Designing a Binder for a Greasy Groove Ringed by Charge

Our target was glucosamine-6-phosphate deaminase from Jeotgalicoccus, in a sequence that may be only one domain of the enzyme. The site poses a mixed chemical problem. A small patch of greasy side chains wants to be covered, but acids and bases crowd its rim, so a binder must bury oil in the middle while matching charge at the edge. Everything here, structures and outcomes alike, was computed by a model and not measured at the bench, so whether any of these designs really binds is unknown.

The target: MAMNFKIFESKEVADLFLADLLRKQIHNNPESILALDTNVELSRSYEKLVGELRNHPADLSEIQLYAVGKDGLEVFKKLDLPSSQIDEGGTADDLDSKGKKKVNVAVLNLNDNKKVGFNNDNEDLFKAKELFVYASGSNSSDAVRALYEAALDGGSSLSEIKNHRMVTVVIDIDAAADLDSDIVDYYTYKFA

The starting binder, a minibinder built from helices: SEKAEEIAEALRELAPILGGGDFIEVVYALLKKYEDDEEIREAIKEVMNEYLEMMEELEEEAR

Structure prediction before any mutation:
């Protein structure tokens, strides 16, 4: 059991890394069920996903996208998916009741108030086969530290995420500002 | 140096072949390998910055 951190020198690099990771997930499993957070902090990552798909195409015709939060059709419109492939306001409960399939990948934002996903109402998304937790900027640094320090047997959503068998935390260096320097050195993709 | 130029050219040849995440992984592996060679590190950083600019152009053209 290991929560892995990937700390990048800039938000731009973190966004590109996550974008290509999503492209590869779709390429490797064209029937992927993806739960993607609509938080504006991730909007640049999804723009880069469009660019990655232009550069390295993948088959989007069989994926299912669950928008975590609001305005999913608008947020993902540049992917040019039929509306039948995008579930707005959907939850893991909706998936579970309809198809008995787990979400393959969930991408959830960790906000300044230490909540993960849209208002932390979607705890079933922590059961995704693979979970990516995203944070950027210095305003997120306290929340990132709280996630790193969360007790495994705690009662919080951070503790539940930390107990997940396949979690990667993707952040920029500014979001890592409150982590000890030896921890940052261990996980950072050092550009400088 | 000649070695810095060779590494930079190798990265430029890999850039169109690799997806962005894989290219990032190669760049950072090389930066770690050459953590004590500032000339090589600067050459690698230059290629990475060029790559990021290219990706921004692709995003804009896709709009």
């Amino acid at each position: 059991m290991a929560m892995n951190f990937k700390i990048f020198e800039s938000k731009e690099v973190a966004d590109l890394f996550l974008a290509d990771l999503l492209r590869k997930q779709i390429h490797n499993n064209p029937e992927s069920i993806l739960a993607l957070d609509t938080n504006v902090e991730l909007s640049r990552s999804y723009e880069k996903l469009v660019g990655e798909l232009r550069n390295h195409p993948a088959d989007l015709s069989e994926i299912q996208l669950y928008a975590v939060g609001k305005d999913g059709l608008e947020v993902f419109k540049k992917l040019d998916l039929p509306s039948s492939q995008i579930d707005e306001g959907g939850t893991a409960d909706d998936l579970d009741s309809k198809g008995k399939k787990k979400v393959n990948v969930a991408v959830l934002n960790l906000n300044d108030n230490k909540k993960v996903g849209f208002n932390n109402d979607n705890e079933d998304l922590f059961k995704a086969k693979e979970l990516f937790v995203y944070a950027s900027g210095s305003n997120s640094s306290d929340a990132v530290r709280a996630l790193y320090e969360a007790a495994l047997d705690g009662g919080s959503s951070l503790s539940e995420i930390k107990n997940h068998r396949m979690v990667t935390v993707v952040i920029d260096i500014d979001a890592a500002a409150d982590l000890d320097s030896d921890i940052v050195d261990y996980y950072t993709y050092k550009f400088a | 140096s000649e070695k810095a130029e060779e590494i930079a050219e190798a990265l430029r040849e890999l850039a169109p072949i690799l997806g962005g995440g894989d290219f990032i992984e190669v760049v950072y592996a090389l930066l770690k390998k050459y953590e004590d060679d500032e000339e090589i590190r600067e050459a690698i950083k230059e290629v990475m910055n060029e790559y990021l600019e290219m990706m921004e152009e692709l995003e804009e053209e896709a709009r």

On the target, F8, V13, L16 and F17 form the greasy patch. Around it sit the acids E12, D20, E47 and E52 and the bases K6, K24, R44 and K48, with Y189 and F191 off to one side. In the starting model, the binder's second helix placed I24 on the patch and Y28 by the aromatics, while its third helix laid L52 and M55 along the target's helices. Each round tested one or more swaps on the reference, meaning the best design so far.

We began with Y28->K / N49->Y, on the binder's second and third helices. Following this double swap, the binder was predicted to bind the target less tightly. Y28 had packed on the target's Y189, K190 and F191, while N49 only grazed F191. The model gave no settled pose for the variant. One likely factor is that lysine gives up an aromatic face and brings positive charge near K190, though the two swaps can't be separated. The reference stayed put.

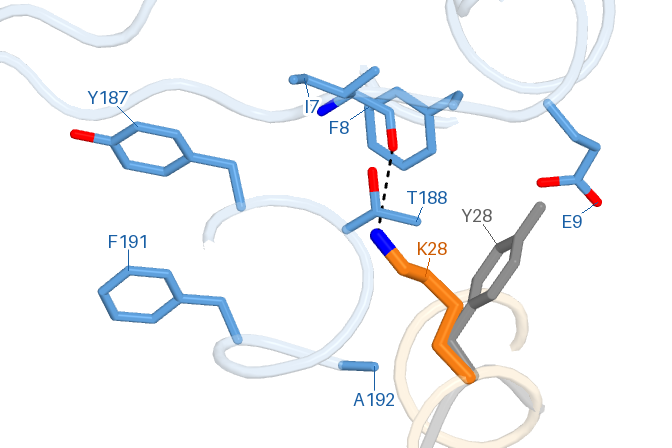
Close-up of Y28->K, with the old side chain in gray, the new one in orange and target residues including Y189's neighbors T188 and F191 in blue. Dashes in these pictures mark polar contacts in a single prediction; a bond that most other predictions lack is treated as absent in the text.

Next came G20->E / I24->W, both on the second helix. G20->E / I24->W against the target: strongly unfavorable, by the model's prediction. The binder's G20 had made backbone hydrogen bonds to the target's D20 and E52, and I24 had filled the patch of F8, V13, L16 and F17. No trustworthy pose came back. Glutamate probably suffered beside two acids, and tryptophan may have been too big for the patch, but the pair was tested only together. The starting design remained the reference.

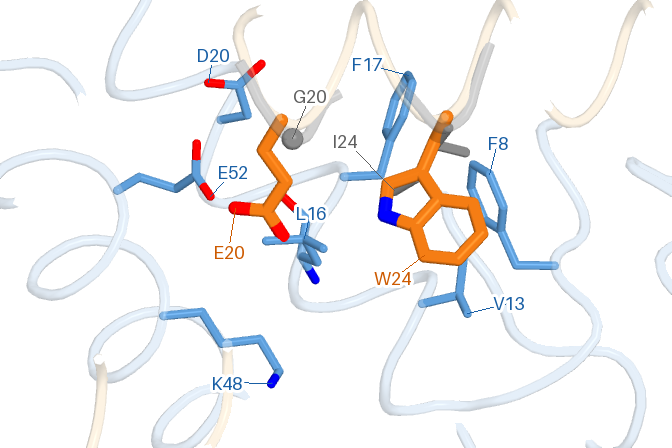
Close-up of I24->W and G20->E, laid onto the earlier design's pose, with the target's F8, V13, L16, F17, D20 and E52.

The following round paired L31->E / M48->Y. In the binder, compared with the reference, this was predicted to produce roughly equivalent binding. Both original side chains had packed on the target's F191. In the variant the binder sat differently: E31 only brushed H27 and N28, while Y48 hydrogen-bonded to Q25 and E130. With the whole pose changed, the contacts can't tell us what either swap was worth. The reference was kept.

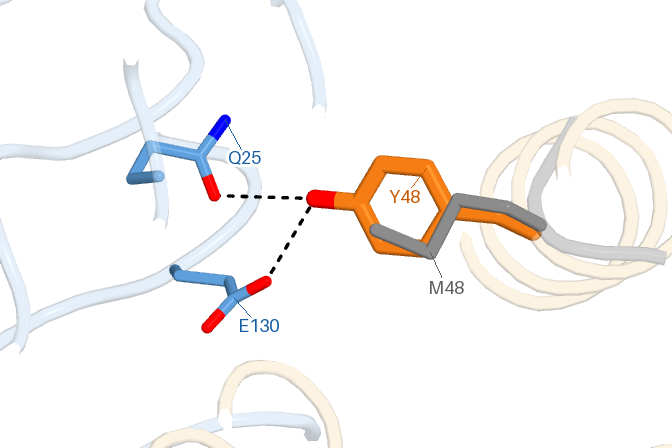
Close-up of M48->Y, with the old binder laid onto the new pose, near the target's Q25 and E130.

Then L52->D / A62->W, on the third helix. So here's the deal with this variant: the model expected it to bind the target much worse. L52 had packed on the target's V13, and A62 had been at the fringe, near V50 and R54. No reliable pose emerged. A charged aspartate is a poor replacement for oil against valine, and the acid E12 is next door, so that is a reasonable suspicion, with A62->W an unresolved partner. We held on to the reference.

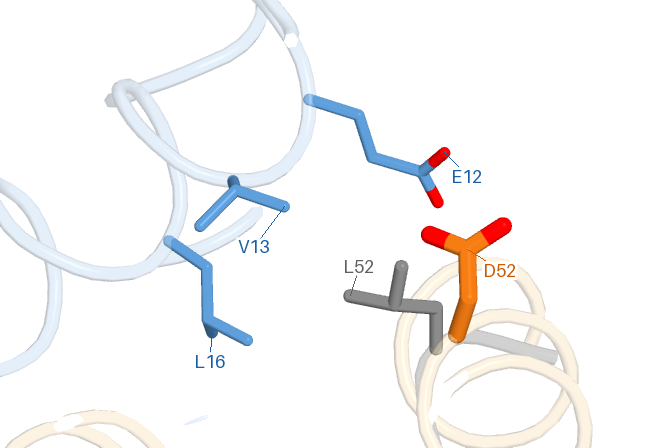
Close-up of L52->D, laid onto the earlier design's pose, with the target's E12, V13 and L16.

We returned to position 28 with a single swap, Y28->D. Given Y28->D, the model would expect binding that is about unaltered. D28 still touched the target's Y189 but let go of K190 and F191. Nearby, the binder's V27 picked up F191, and E25 lost its packing on F17. The likely reading is that the aromatic ring was not essential here, with neighbors making up some of the loss. The reference did not change.

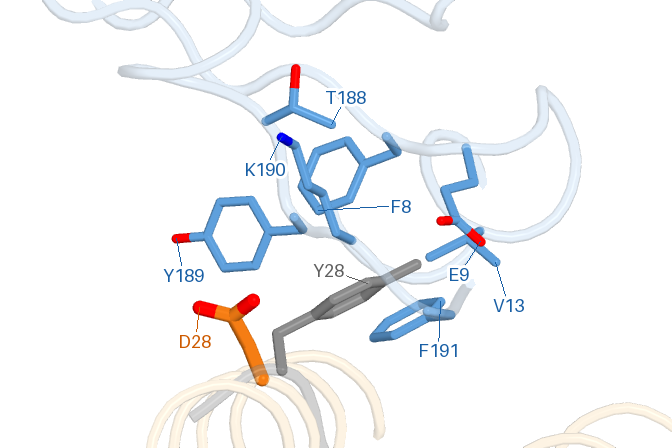
Close-up of Y28->D, with target residues including Y189, K190 and F191.

Position 20 came up again, this time alone, as G20->H. For the G20->H variant, predicted affinity for the target falls relative to the reference. The glycine had no side chain to get in the way of its backbone bonds to the target's D20 and E52. With histidine the model offered no dependable pose, so we can only infer that the added bulk was unwelcome in a tight spot. The starting design was still the reference.

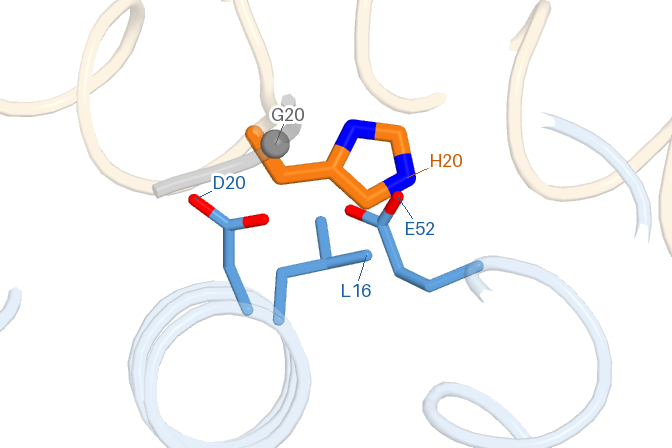
Close-up of G20->H, with the target's L16, D20 and E52.

Now the third helix, with M55->R. Following M55->R, this binder was predicted to bind the target more tightly. M55 had packed on the target's L16 and E52. R55 kept the contact with L16 and added a salt bridge to E52, so a positive charge meeting an acid is the natural explanation. Around it, E25 dropped its links to K6 and Y189 and moved to F191, while Y28 reached F8 and the backbone of E9. M55->R became the new reference.

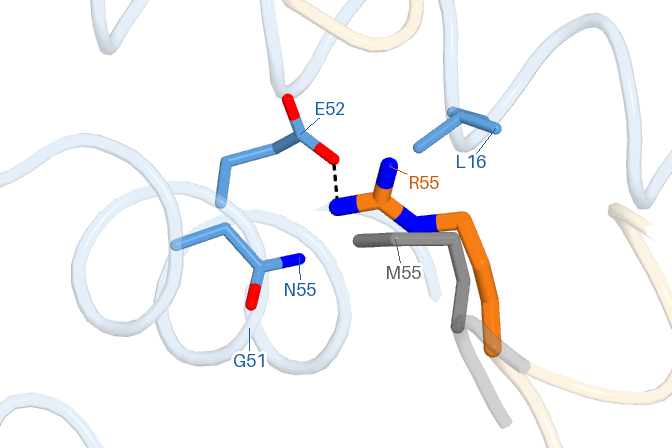
Close-up of M55->R, with the target's L16, G51, E52 and N55.

On top of that we tried G20->A / Y28->H. G20->A / Y28->H against the target: favorable, by prediction. A20 kept its backbone hydrogen bond to the target's E52 and added a small contact with L16. H28 stayed on F8, and its hydrogen bond to E9 replaced the tyrosine's bond to E9's backbone. Alanine is small enough to plausibly suit this close spot, but nothing here divides the gain between the two. Both swaps were carried forward into the reference.

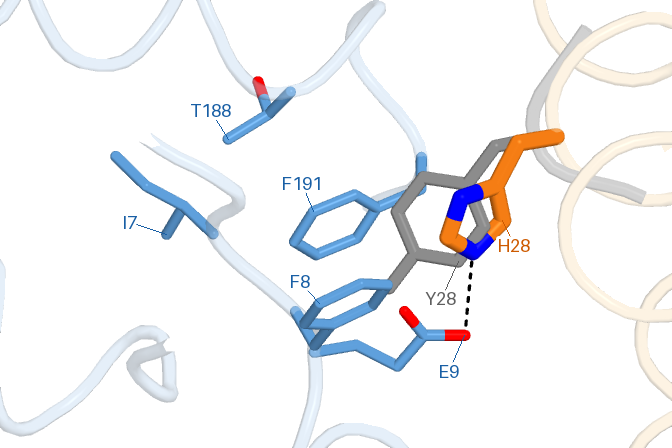
Close-up of Y28->H, with the target's I7, F8, E9, T188 and F191.

Then I24->V / L52->K, one swap on each of the two main helices. In the binder, compared with the reference, this was predicted to produce far looser binding. I24 had covered the greasy patch, and L52 had packed on the target's E12 and V13. The variant settled elsewhere, with V24 on Y186 and Y187 and K52 bonding to the backbone of D185, Y186 and T188. Less oil at two central positions may have cost it the original site. The reference stood.

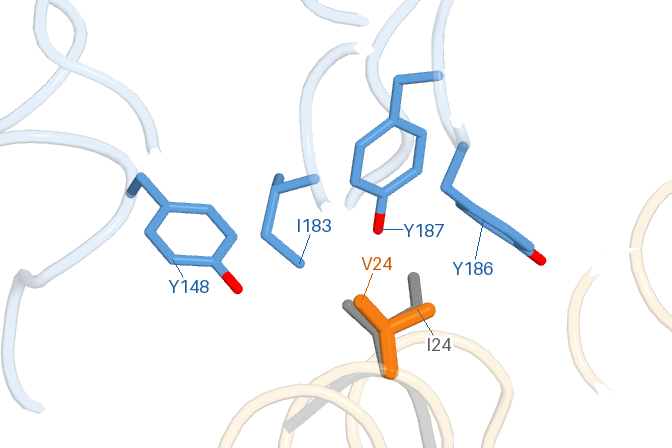
Close-up of I24->V, with the old binder laid onto the new pose, near the target's Y148, I183, Y186 and Y187.

A quieter position followed, V27->A. So here's the deal with the V27->A variant: the model had it binding the target about the same. Neither side chain held a steady contact with the target, which fits the small effect, although the predicted pose did shift, and the contacts don't say why. The reference carried on unchanged.

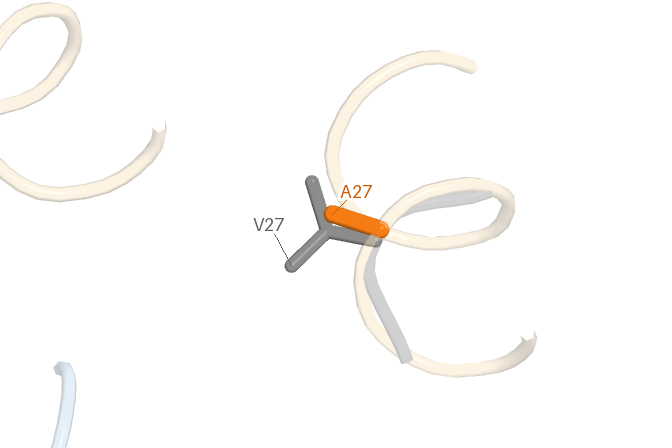
Close-up of V27->A, with the old binder laid onto the new pose and no target residue close enough to be drawn.

Position 52 was next, alone, as L52->W. Given L52->W, the model would expect binding that is greatly diminished. The odd thing is that W52 still packed on the target's E12 and V13. But H28 lost its hydrogen bond to E9, and M48 came off V13. The likely problem is size: a large ring may press its neighbors out of place. The reference kept its leucine.

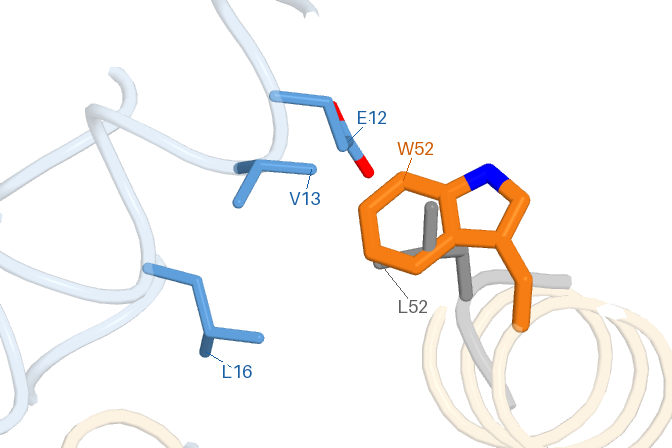
Close-up of L52->W, with the target's E12, V13 and L16.

On the second helix we tried K32->L. For the K32->L variant, predicted affinity for the target stays about level with the reference. Lysine and leucine both packed on the target's Y189, so the contact hardly changed, and charge seems to matter little there. The lysine stayed in the reference.

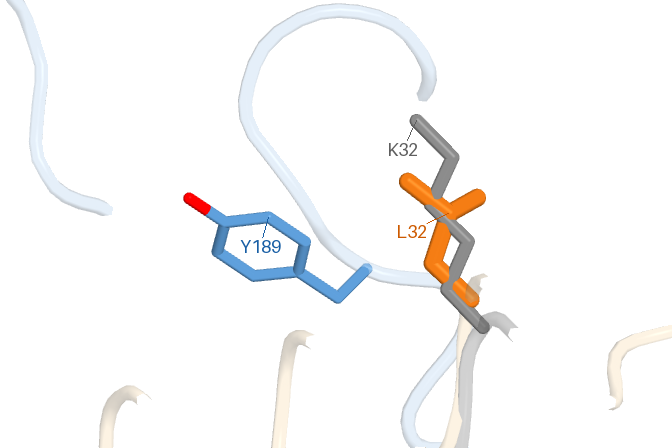
Close-up of K32->L, with the target's Y189.

Then H28->W / K32->V together. Following this pair, the binder was predicted to bind the target about as tightly as the reference. H28 gave up F8 and E9, while W28 packed on Y189, K190 and F191. V32 lost its touch on Y189. The binder's I24 moved from F8 toward Y189 and F191. Aromatic contacts gained may have offset those lost. The reference was left alone.

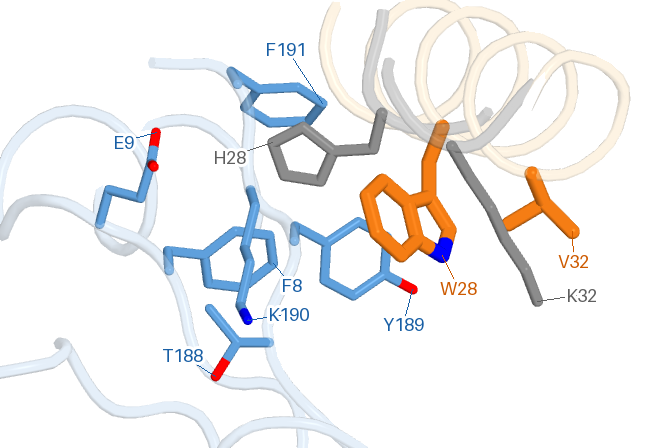
Close-up of H28->W and K32->V, with target residues including F8, E9, Y189 and F191.

Back on the third helix, M48->Q. M48->Q against the target: strongly unfavorable, as predicted by the model. M48 had packed on the target's V13. Q48 made a hydrogen bond to E9 instead, and the likely lesson is that a polar contact did not repay the greasy one. The methionine was retained.

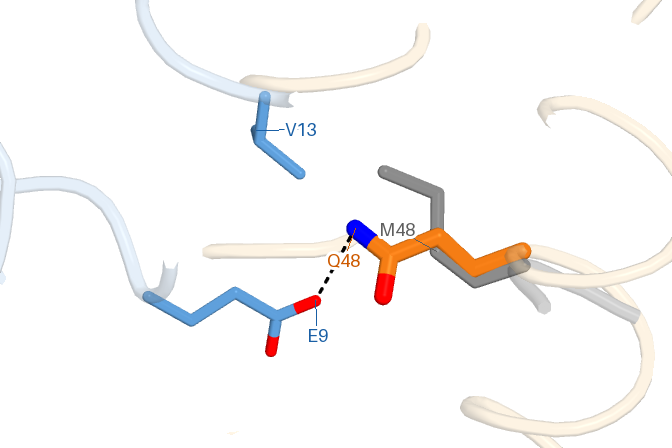
Close-up of M48->Q, with the target's E9 and V13.

In the loop before the second helix came L18->N. In the binder, compared with the reference, it was predicted to produce far looser binding. Yet the backbone hydrogen bond to the target's H56 survived, and the one listed loss was a salt bridge from the binder's E59 to R44. The contacts don't account for so large a drop. The reference kept L18.

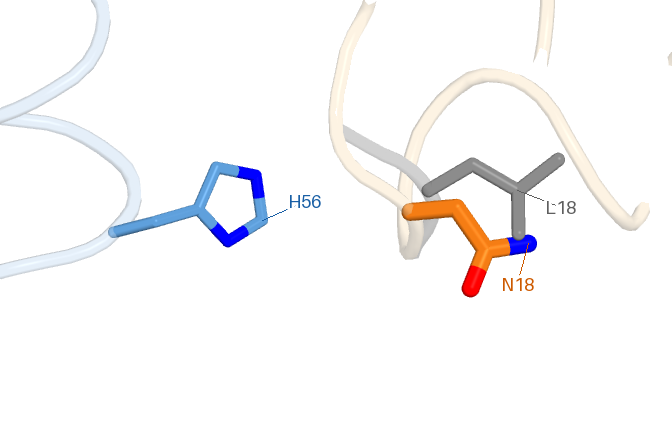
Close-up of L18->N, with the target's H56.

Next, E56->R on the third helix. So here's the deal with the E56->R variant: the model had it binding the target better. E56 had bridged to the target's R44 but sat close to the acid E12. R56 packed on E12 and formed a salt bridge with it, so turning a like-charge clash into an attraction probably outweighed losing R44. E59 also let go of R44. This swap joined the reference.

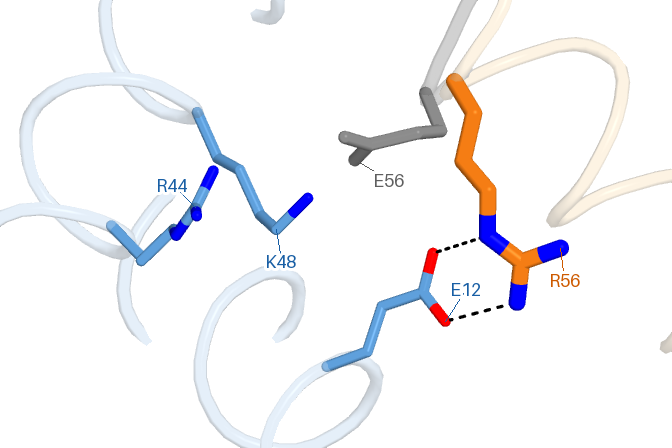
Close-up of E56->R, with the target's E12, R44 and K48.

Then G19->H / I24->L. Given this pair, the model would expect binding that is greatly diminished. H19 gained contacts with the target's R23 and H56, and L24 still packed on V13 and L16 but left F8 and F17. Meanwhile A20 lost its backbone bond to E52, and D22 its salt bridge to K24. Bulk in place of glycine may have disturbed that corner, though the leucine could share the blame. The reference did not move.

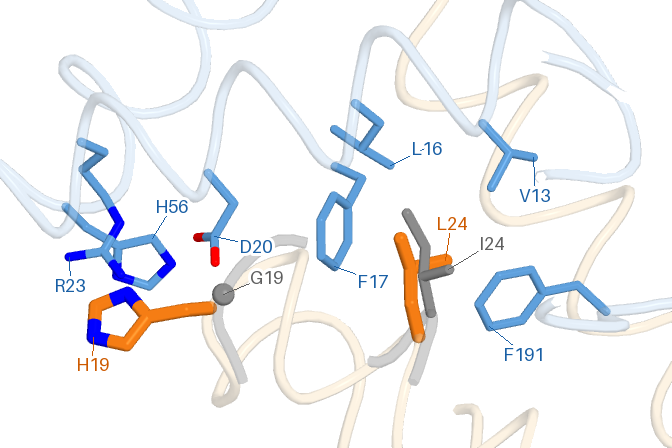
Close-up of I24->L and G19->H, with target residues including V13, L16, R23 and H56.

And K45->R, also on the third helix. For the K45->R variant, predicted affinity for the target stays about level with the reference. K45 had no steady contact; R45 packed on F191 and A192 and hydrogen-bonded to the backbone of F191. These extra contacts at the edge seem to have added little. The lysine stayed.

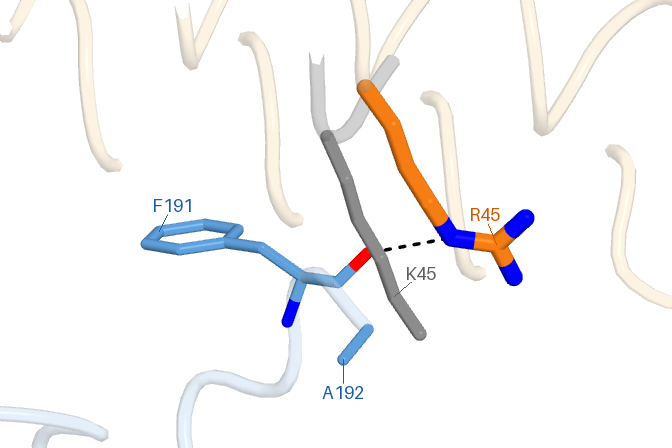
Close-up of K45->R, with the target's F191 and A192.

That makes the overall best the design carrying G20->A, Y28->H, M55->R and E56->R, predicted to bind far better than the starting one.

The final binder: SEKAEEIAEALRELAPILGAGDFIEVVHALLKKYEDDEEIREAIKEVMNEYLEMRRELEEEAR

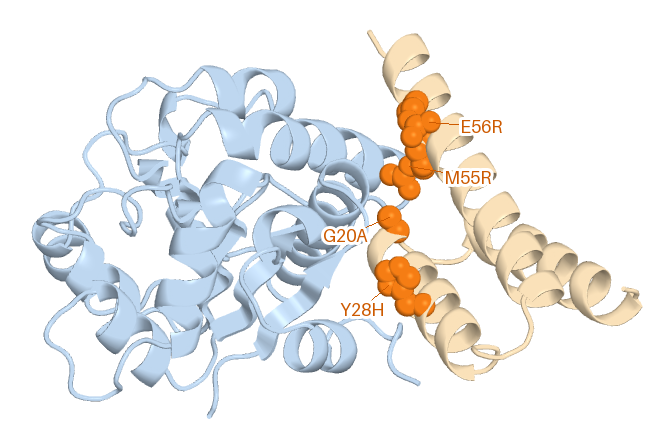
The whole final complex, with the target in pale blue, the binder in pale orange and the side chains that differ from the start as orange spheres.

So what does this target want? The predictions favor a greasy core facing F8, V13 and F17. Keep leucine at 52: aspartate and lysine failed there in company, and tryptophan failed alone. Keep isoleucine at 24, with more doubt, since every replacement came with a partner. Methionine at 48 beat glutamine; tyrosine was tried only in a changed pose. Around that core, the predictions favor arginine at 55 and 56, facing the acids E52 and E12, each supported by a swap made alone. Position 20 wants something small: histidine hurt by itself, and alanine did well alongside H28. Leucine at 18 looks worth keeping, for reasons we can't see. Position 28 is forgiving, accepting aspartate alone and tryptophan with a partner, though lysine did poorly in a pair. Positions 27, 32 and 45 tolerated what was tried. Above all, avoid putting acids beside the target's acids, polar groups on its greasy patch, or bulk where the backbones run close.